Client: What surface does this nanobody cover on the target, a 3-hydroxyacyl-ACP dehydratase from Flavihumibacter?

Target sequence: MLINDFCTVQNLDNQPGSIKAALHWNSHHAIFEGHFPGQPVVPGVCMLQITKELMELCLARKIALRESGQMKFLQFIDPRITPDVDILISFSQEENGLYTTSATLQKEKVIFFRFTGVFSALQTDEGEI

Starting nanobody: DVQLQESGGGLVQAGGSLRLSCAASGSDDVLFSMGWWRQAPGKEREFVARIASQGLEALADSVKGRFTISIDSAENTLALQMNRLKPEDTAVYYCFARFFEKYWGQGTQVTVSS

Structure prediction before any mutation:
């Protein structure tokens, strides 16, 4: 799990179908050593994974990505320059256990990541997550 | 470190009610969910109820309509209202909390006599 290893979550604000928080990068994480030597970058796959993990935690449900619509990696995140970013997740639950989702990672007026897609709930509804 | 303190267990006759409470303390970390699990003698620990920070509730089929879960966000206190208790509800009830890590309480005994 990347949350509480690659980054920490701060200032969580939950409203129905709306999750907002700040992400603080672990700038010493080994992932940063493998992408661009001398210039650490948050990998795009990590941004999507963090979105999924935060949704799972706040829903107390495991989910899987079923469809992706828009997935844009608009600017690199260097954790030394941008140690924190805001994550904003909006979703609506369909009747069949689907979550139609949009998410952004941003700081002030800069957007780093924009995602739309559909997650499905997994059949592990025993209350553990 | 998070500490979970359960209270409200005891002995009750079948058809009676109990209210369990769980207070979470000792962490500045984000709380994602809280819930209740139970373990009867000779059985594995089983899910009873949970409430997520997004507000989604889940209850085990065996307790739906009889048990109600609630949370007091201001005091980080979880409650389980248990009505129309049956002898098969006899168990140790464990508070569970999900922060970044998973935390369990010590358990509180609920005994339902016939």
């Amino acid at each position: 799990m990347l949350i509480n290893d690659f980054c920490t979550v701060q200032n969580l604000d939950n409203q129905p179908g709306s999750i907002k928080a700040a992400l603080h990068w672990n700038s010493h994480h080994a992932i940063f050593e493998g992408h661009f030597p001398g210039q650490p970058v948050v990998p795009g796959v990590c941004m999507l994974q963090i979105t999924k993990e935060l949704m799972e935690l706040c829903l107390a449900r495991k989910i899987a990505l079923r469809e992706s619509g828009q997935m844009k990696f608009l600017q690199f995140i260097d954790p030394r320059i941008t140690p924190d970013v805001d994550i904003l997740i909006s979703f609506s639950q369909e009747e069949n256990g689907l979550y139609t989702t949009s998410a952004t990672l941003q700081k002030e007026k800069v957007i780093f990541f924009r995602f739309t897609g559909v997650f499905s709930a997994l059949q592990t509804d025993e209350g553990e997550i | 470190d998070v500490q979970l303190q359960e209270s409200g267990g005891g002995l009750v006759q079948a058809g009676g009610s109990l209210r369990l409470s769980c207070a979470a303390s000792g962490s500045d970390d984000v709380l994602f969910s809280m819930g209740w699990w139970r373990q009867a003698p000779g059985k594995e620990r089983e899910f009873v109820a949970r409430i997520a920070s997004q507000g989604l509730e889940a209850l085990a089929d065996s307790v739906k309509g009889r048990f109600t879960i609630s949370i007091d966000s201001a005091e980080n206190t979880l409650a389980l209202q248990m009505n129309r208790l049956k002898p098969e509800d006899t168990a140790v009830y464990y508070c569970f909390a999900r922060f970044f890590e998973k935390y369990w309480g010590q358990g509180t005994q609920v005994t339902v006599s016939s």

Consultant: It covers the end of a helix around the target's Leu57 and Cys58, the following loop, neighbouring N-terminal strands and loops, and the acidic C-terminal tail. Numbering is sequential along each chain, not an antibody scheme. All structures and outcomes here are predictions, untested by experiment.

Client: What does Ser53 to Gly do in the binder's CDR2?

Consultant: It ranks lower than the parent sequence. Serine hydrogen-bonds to the target's Asn14, while glycine has no hydroxyl and only grazes it. The binder's neighbouring Gln54 also loses contacts, perhaps because the loop loosens.

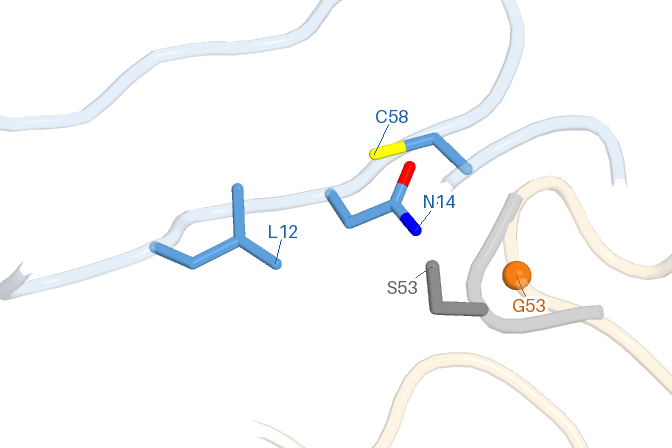
Ser53 to Gly near the target's Leu12, Asn14 and Cys58, with the old side chain gray, the new orange and target residues blue. The close-ups each come from a single predicted structure, whose polar contacts are dashed; the text goes by what most predictions agree on, which may be fewer bonds.

Client: And Phe32 to Leu in CDR1, with Ala58 to Arg in CDR2?

Consultant: The pair is predicted to be harmless, but no better, and is not kept. Phenylalanine lies against the target's Leu12, Leu54, Leu57 and Cys58; leucine reaches only Leu57. Arginine gains a salt bridge to the target's Glu126 but approaches the like-charged Arg61. Gains and losses may cancel.

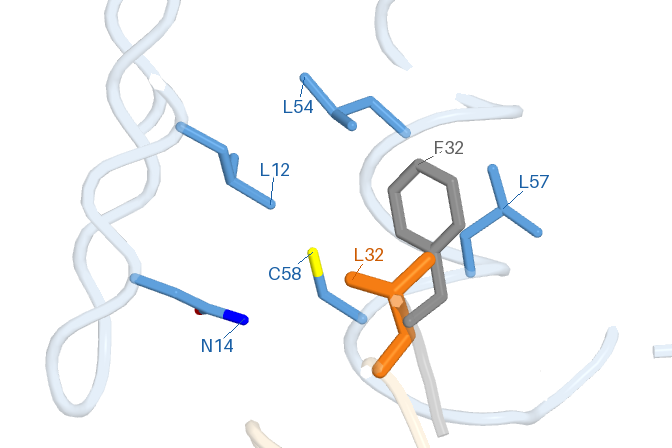
Phe32 to Leu near the target's Leu12, Leu54, Leu57 and Cys58.

Client: What about Ser53 to Trp, with Lys102 to His in CDR3?

Consultant: That is a large predicted loss, with no reliable binding arrangement. Tryptophan may crowd the target's Asn14, and mostly neutral histidine is a poor substitute in lysine's salt bridge to the target's Glu128. Either could be responsible.

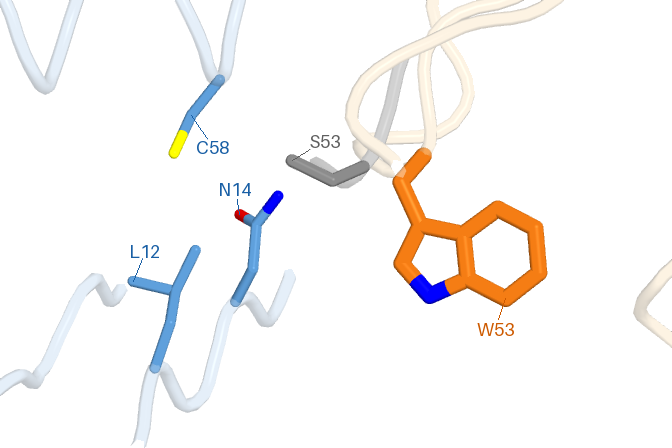
Ser53 to Trp near the target's Leu12, Asn14 and Cys58.

Client: Arg50 to Tyr and Ala52 to Gly, both in CDR2?

Consultant: They rank far lower, and the binder's placement becomes uncertain. Arginine hydrogen-bonds to the backbone of the target's Ala60, and alanine rests against Leu59 and Ala60. Changing both probably undermines the hold on that loop.

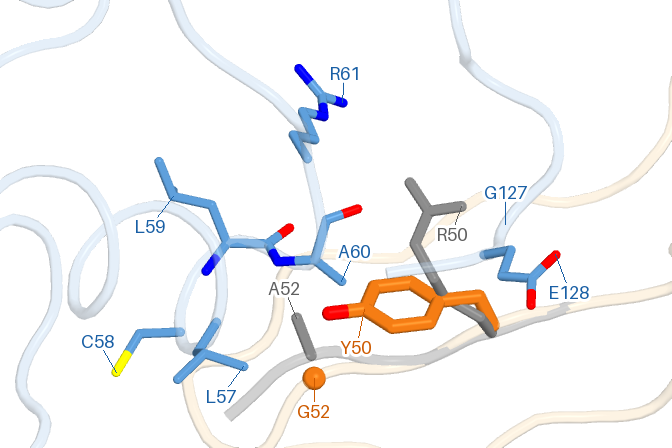
Arg50 to Tyr and Ala52 to Gly, overlaid on the parent's pose near the target's Leu59, Ala60 and Arg61.

Client: How does Gln54 to Leu fare in the same loop?

Consultant: It is predicted to be harmful. Glutamine nestles against the target's Ile19, Cys58, Leu59 and Phe91, hydrogen-bonding to Asn14 and nearby backbone. Leucine only touches Asn14, Gln15 and Pro16, suggesting that this site needs a polar tip.

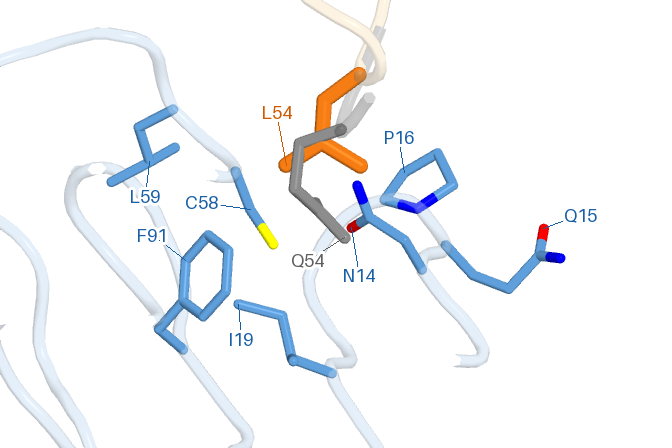
Gln54 to Leu among the target's Asn14, Gln15, Pro16, Ile19 and Phe91.

Client: What if the binder's Ala58 goes to Asp?

Consultant: That is a predicted gain, and it becomes the parent sequence. Alanine makes no lasting contact, whereas aspartate forms a salt bridge with the target's Arg61, the likely source of the benefit.

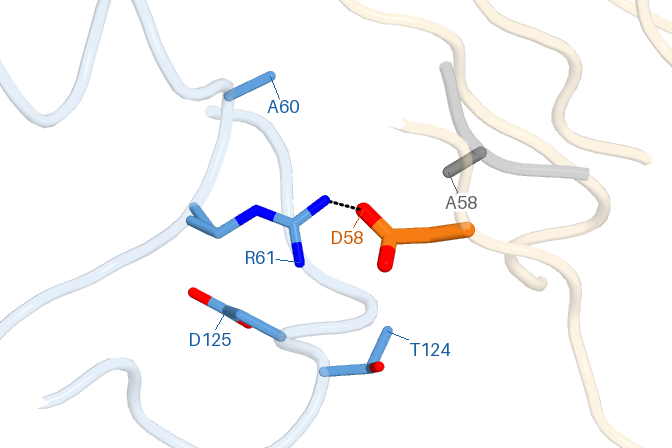
Ala58 to Asp near the target's Arg61, Thr124 and Asp125.

Client: Next, Phe32 to Met with Lys102 to Asn?

Consultant: This step ranks far lower and yields no dependable pose. Flexible methionine replaces the ring on the target's hydrophobic patch, and neutral asparagine cannot form the salt bridge to Glu128. Their effects cannot be separated.

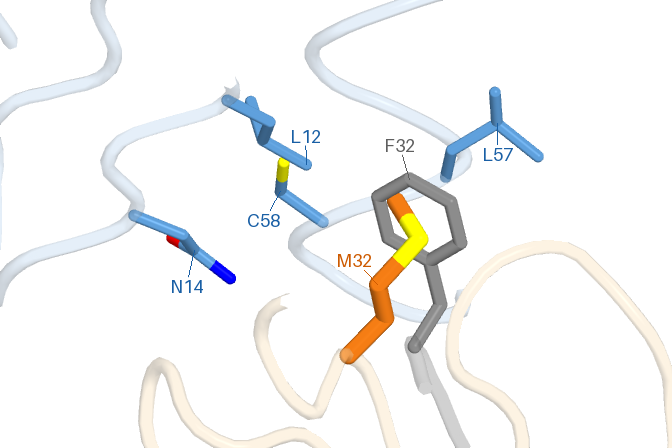
Phe32 to Met near the target's Leu12, Leu57 and Cys58.

Client: And the binder's Glu57 to Val, in CDR2?

Consultant: The ranking is essentially unchanged, so the parent sequence stays. Both side chains only brush the target's Arg61, which probably explains why the charge matters little.

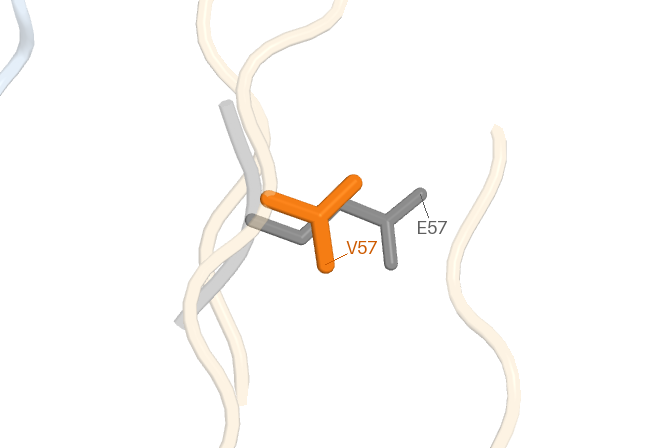
Glu57 to Val, with no target residue close enough to be drawn.

Client: What happens with Phe32 to Trp?

Consultant: It is predicted to be very harmful. Tryptophan keeps phenylalanine's contacts and adds the target's Val9 and Leu54, but the binder's Phe96, Arg98 and Phe100 lose packing against Glu128, Ile129 and Leu57, respectively. The larger ring may displace these neighbours.

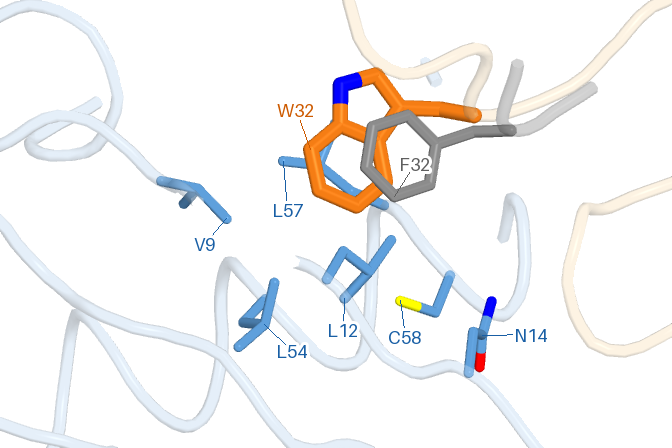
Phe32 to Trp among the target's Val9, Leu12, Leu54, Leu57 and Cys58.

Client: Val30 to Pro in CDR1, together with Leu56 to Tyr in CDR2?

Consultant: They rank higher, and both are carried forward. Proline keeps valine's contact with the target's Leu12 and may stiffen the loop. Tyrosine gives up leucine's contact with the target's Leu59 but still lies against Arg61, now with a hydrogen bond. This step cannot apportion the credit.

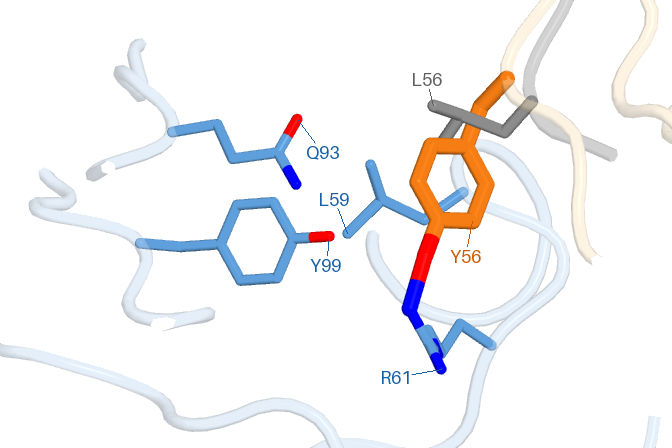
Leu56 to Tyr near the target's Leu59, Arg61, Gln93 and Tyr99.

Client: Then Pro30 to Ser, with Glu101 to Tyr in CDR3?

Consultant: A large predicted loss follows. Serine scarcely reaches the target's Leu12, although tyrosine settles against Asn4, which glutamate only skims. The binder's Arg50 also loses its hydrogen bond to the target's Ala60. Weaker hydrophobic packing may contribute, but neither mutation is isolated.

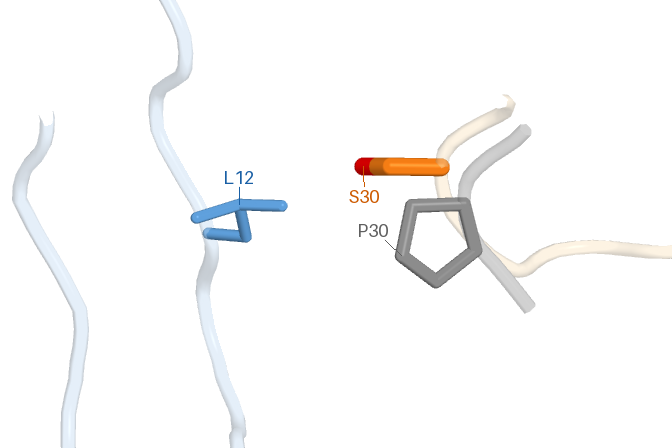
Pro30 to Ser beside the target's Leu12.

Client: How about Asp58 to Glu, with Phe99 to His in CDR3?

Consultant: The combination ranks lower. Aspartate pairs with the target's Arg61 and hydrogen-bonds to Thr124; the longer glutamate loses both and approaches Asp125, where repulsion is plausible. Either ring at binder position 99 hardly meets the target, though histidine could matter indirectly.

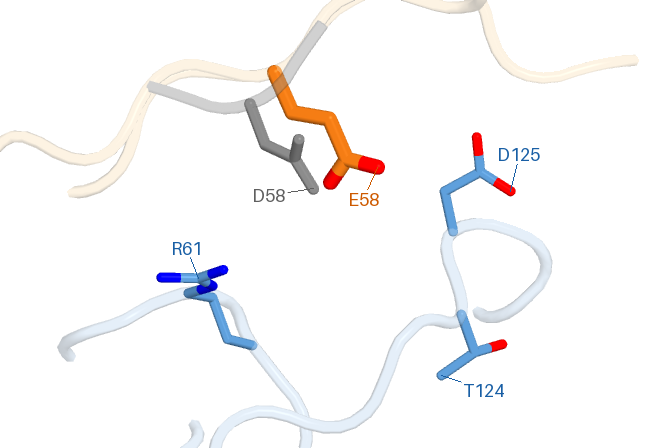
Asp58 to Glu near the target's Arg61, Thr124 and Asp125.

Client: And Arg98 to Tyr in CDR3?

Consultant: That ranks far lower. Tyrosine keeps arginine's contact with the target's Leu57 and adds Ile129, so local packing does not explain it. The binder's Arg50 comes away from the target's Ala60, hinting at a wider shift.

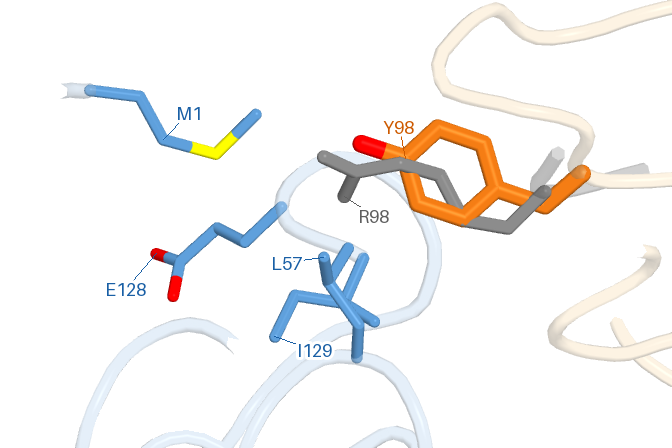
Arg98 to Tyr near the target's Met1, Leu57, Glu128 and Ile129.

Client: What does Tyr56 to Phe do?

Consultant: It is predicted to be harmful. Without the hydroxyl, the ring loses its hydrogen bond and packing with the target's Arg61 and rests on Leu59 instead. That suggests the hydroxyl helps position it.

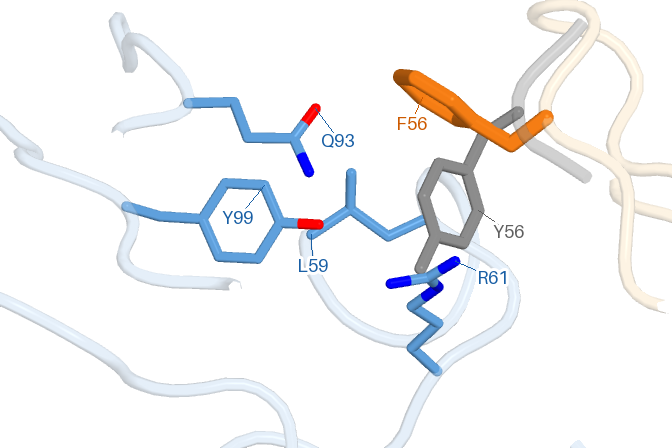
Tyr56 to Phe near the target's Leu59 and Arg61.

Client: Ser53 to Val, with Asp58 to Ala?

Consultant: Together they are predicted to be helpful, and they form the new parent sequence. By now serine has no persistent target contact, and neither does valine. Alanine gives up aspartate's bonds to the target's Arg61 and Thr124, so direct contacts do not explain the gain. CDR2 may settle differently: the binder's Gln54 regains contacts with the target's Asn14, Gln15 and Cys58, while Arg50 and Tyr56 now engage Asp125.

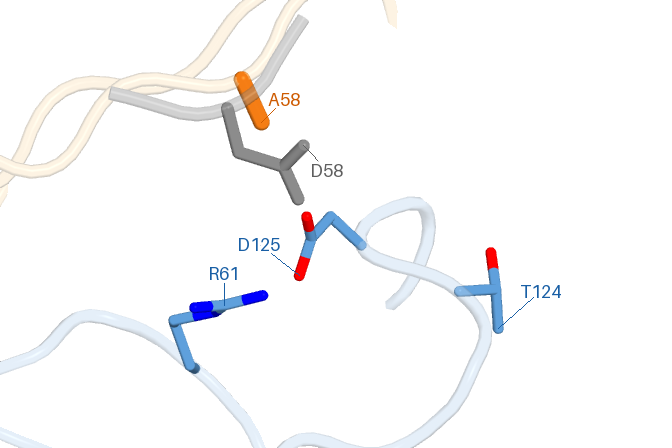
Asp58 to Ala near the target's Arg61, Thr124 and Asp125.

Client: What about Ser33 to Asp in CDR1, with Arg50 to Lys?

Consultant: This is a large predicted loss, leaving no trustworthy pose. Arginine forms a salt bridge with the target's Asp125 and hydrogen-bonds to the backbone of Ala60, Asp125 and Gly127, a network lysine probably cannot span. Aspartate also puts negative charge near the acidic tail, which serine only skirts, so either mutation may contribute.

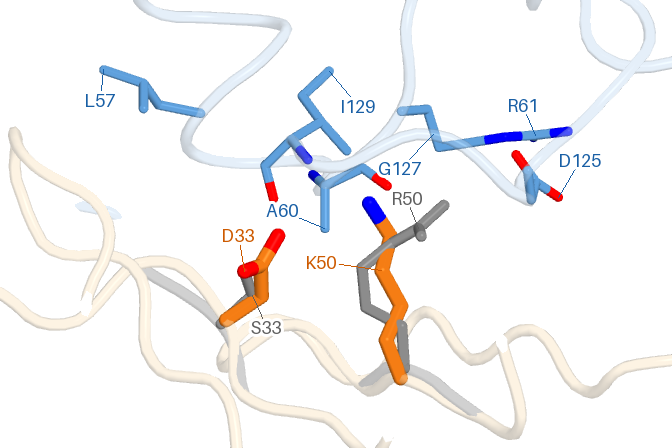
Arg50 to Lys and Ser33 to Asp, overlaid on the parent's pose near the target's Ala60, Asp125, Gly127 and Ile129.

Client: And Tyr56 to Leu?

Consultant: It ranks far lower. Tyrosine lies along the target's Arg61 and hydrogen-bonds to Asp125; leucine does neither and moves onto Leu59. As with phenylalanine, hydrophobic contact alone seems insufficient.

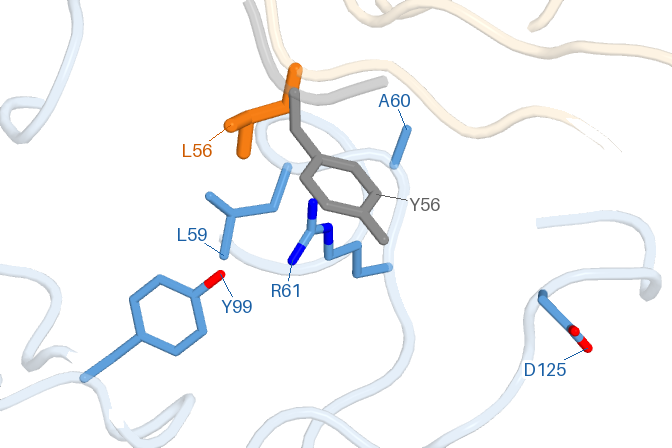
Tyr56 to Leu near the target's Leu59, Arg61 and Asp125.

Client: Which design is best overall?

Consultant: The one carrying Val30 to Pro, Ser53 to Val and Leu56 to Tyr, with position 58 back at alanine. It ranks far higher than the start, and its interface is predicted with confidence.

Final nanobody: DVQLQESGGGLVQAGGSLRLSCAASGSDDPLFSMGWWRQAPGKEREFVARIAVQGYEALADSVKGRFTISIDSAENTLALQMNRLKPEDTAVYYCFARFFEKYWGQGTQVTVSS

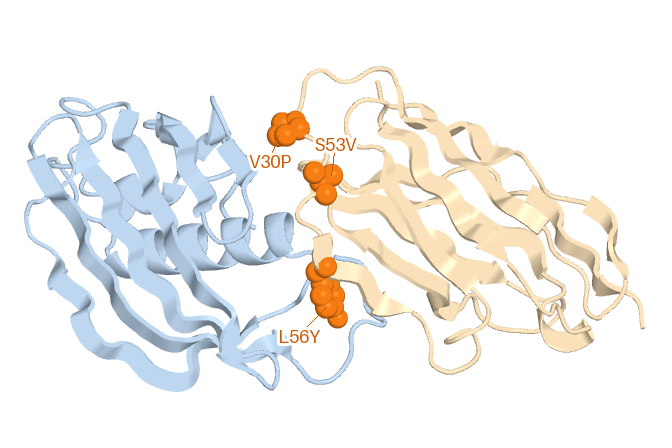
The final complex, with the target pale blue, the binder pale orange and side chains that differ from the start as orange spheres.

Client: So what does this target want from a binder?

Consultant: The predictions favor hydrophobic cover for the target's Val9, Leu12, Leu57 and Cys58, shared among the binder's Pro30, Phe32 and Phe100. They favor glutamine at binder position 54, hydrogen-bonding around the target's Asn14 and Gln15, and tyrosine at 56, pairing a ring against Arg61 with a hydroxyl for Asp125.

Along the acidic tail, the binder's Arg50 and Lys102 meet Asp125 and Glu128, although both were only changed alongside other mutations. The binder's Arg98 rests on Leu57 and Ile129, with framework Trp37, Phe47 and Trp104 also against the tail. Binder position 57 tolerates valine, and the preference at 58 appears to depend on its neighbours.

In the binder, the predictions argue against tryptophan at 32, glycine at 53, leucine at 54, tyrosine at 98 and losing the hydroxyl at 56. Extra contact from a bigger side chain is no bargain when neighbouring residues lose theirs.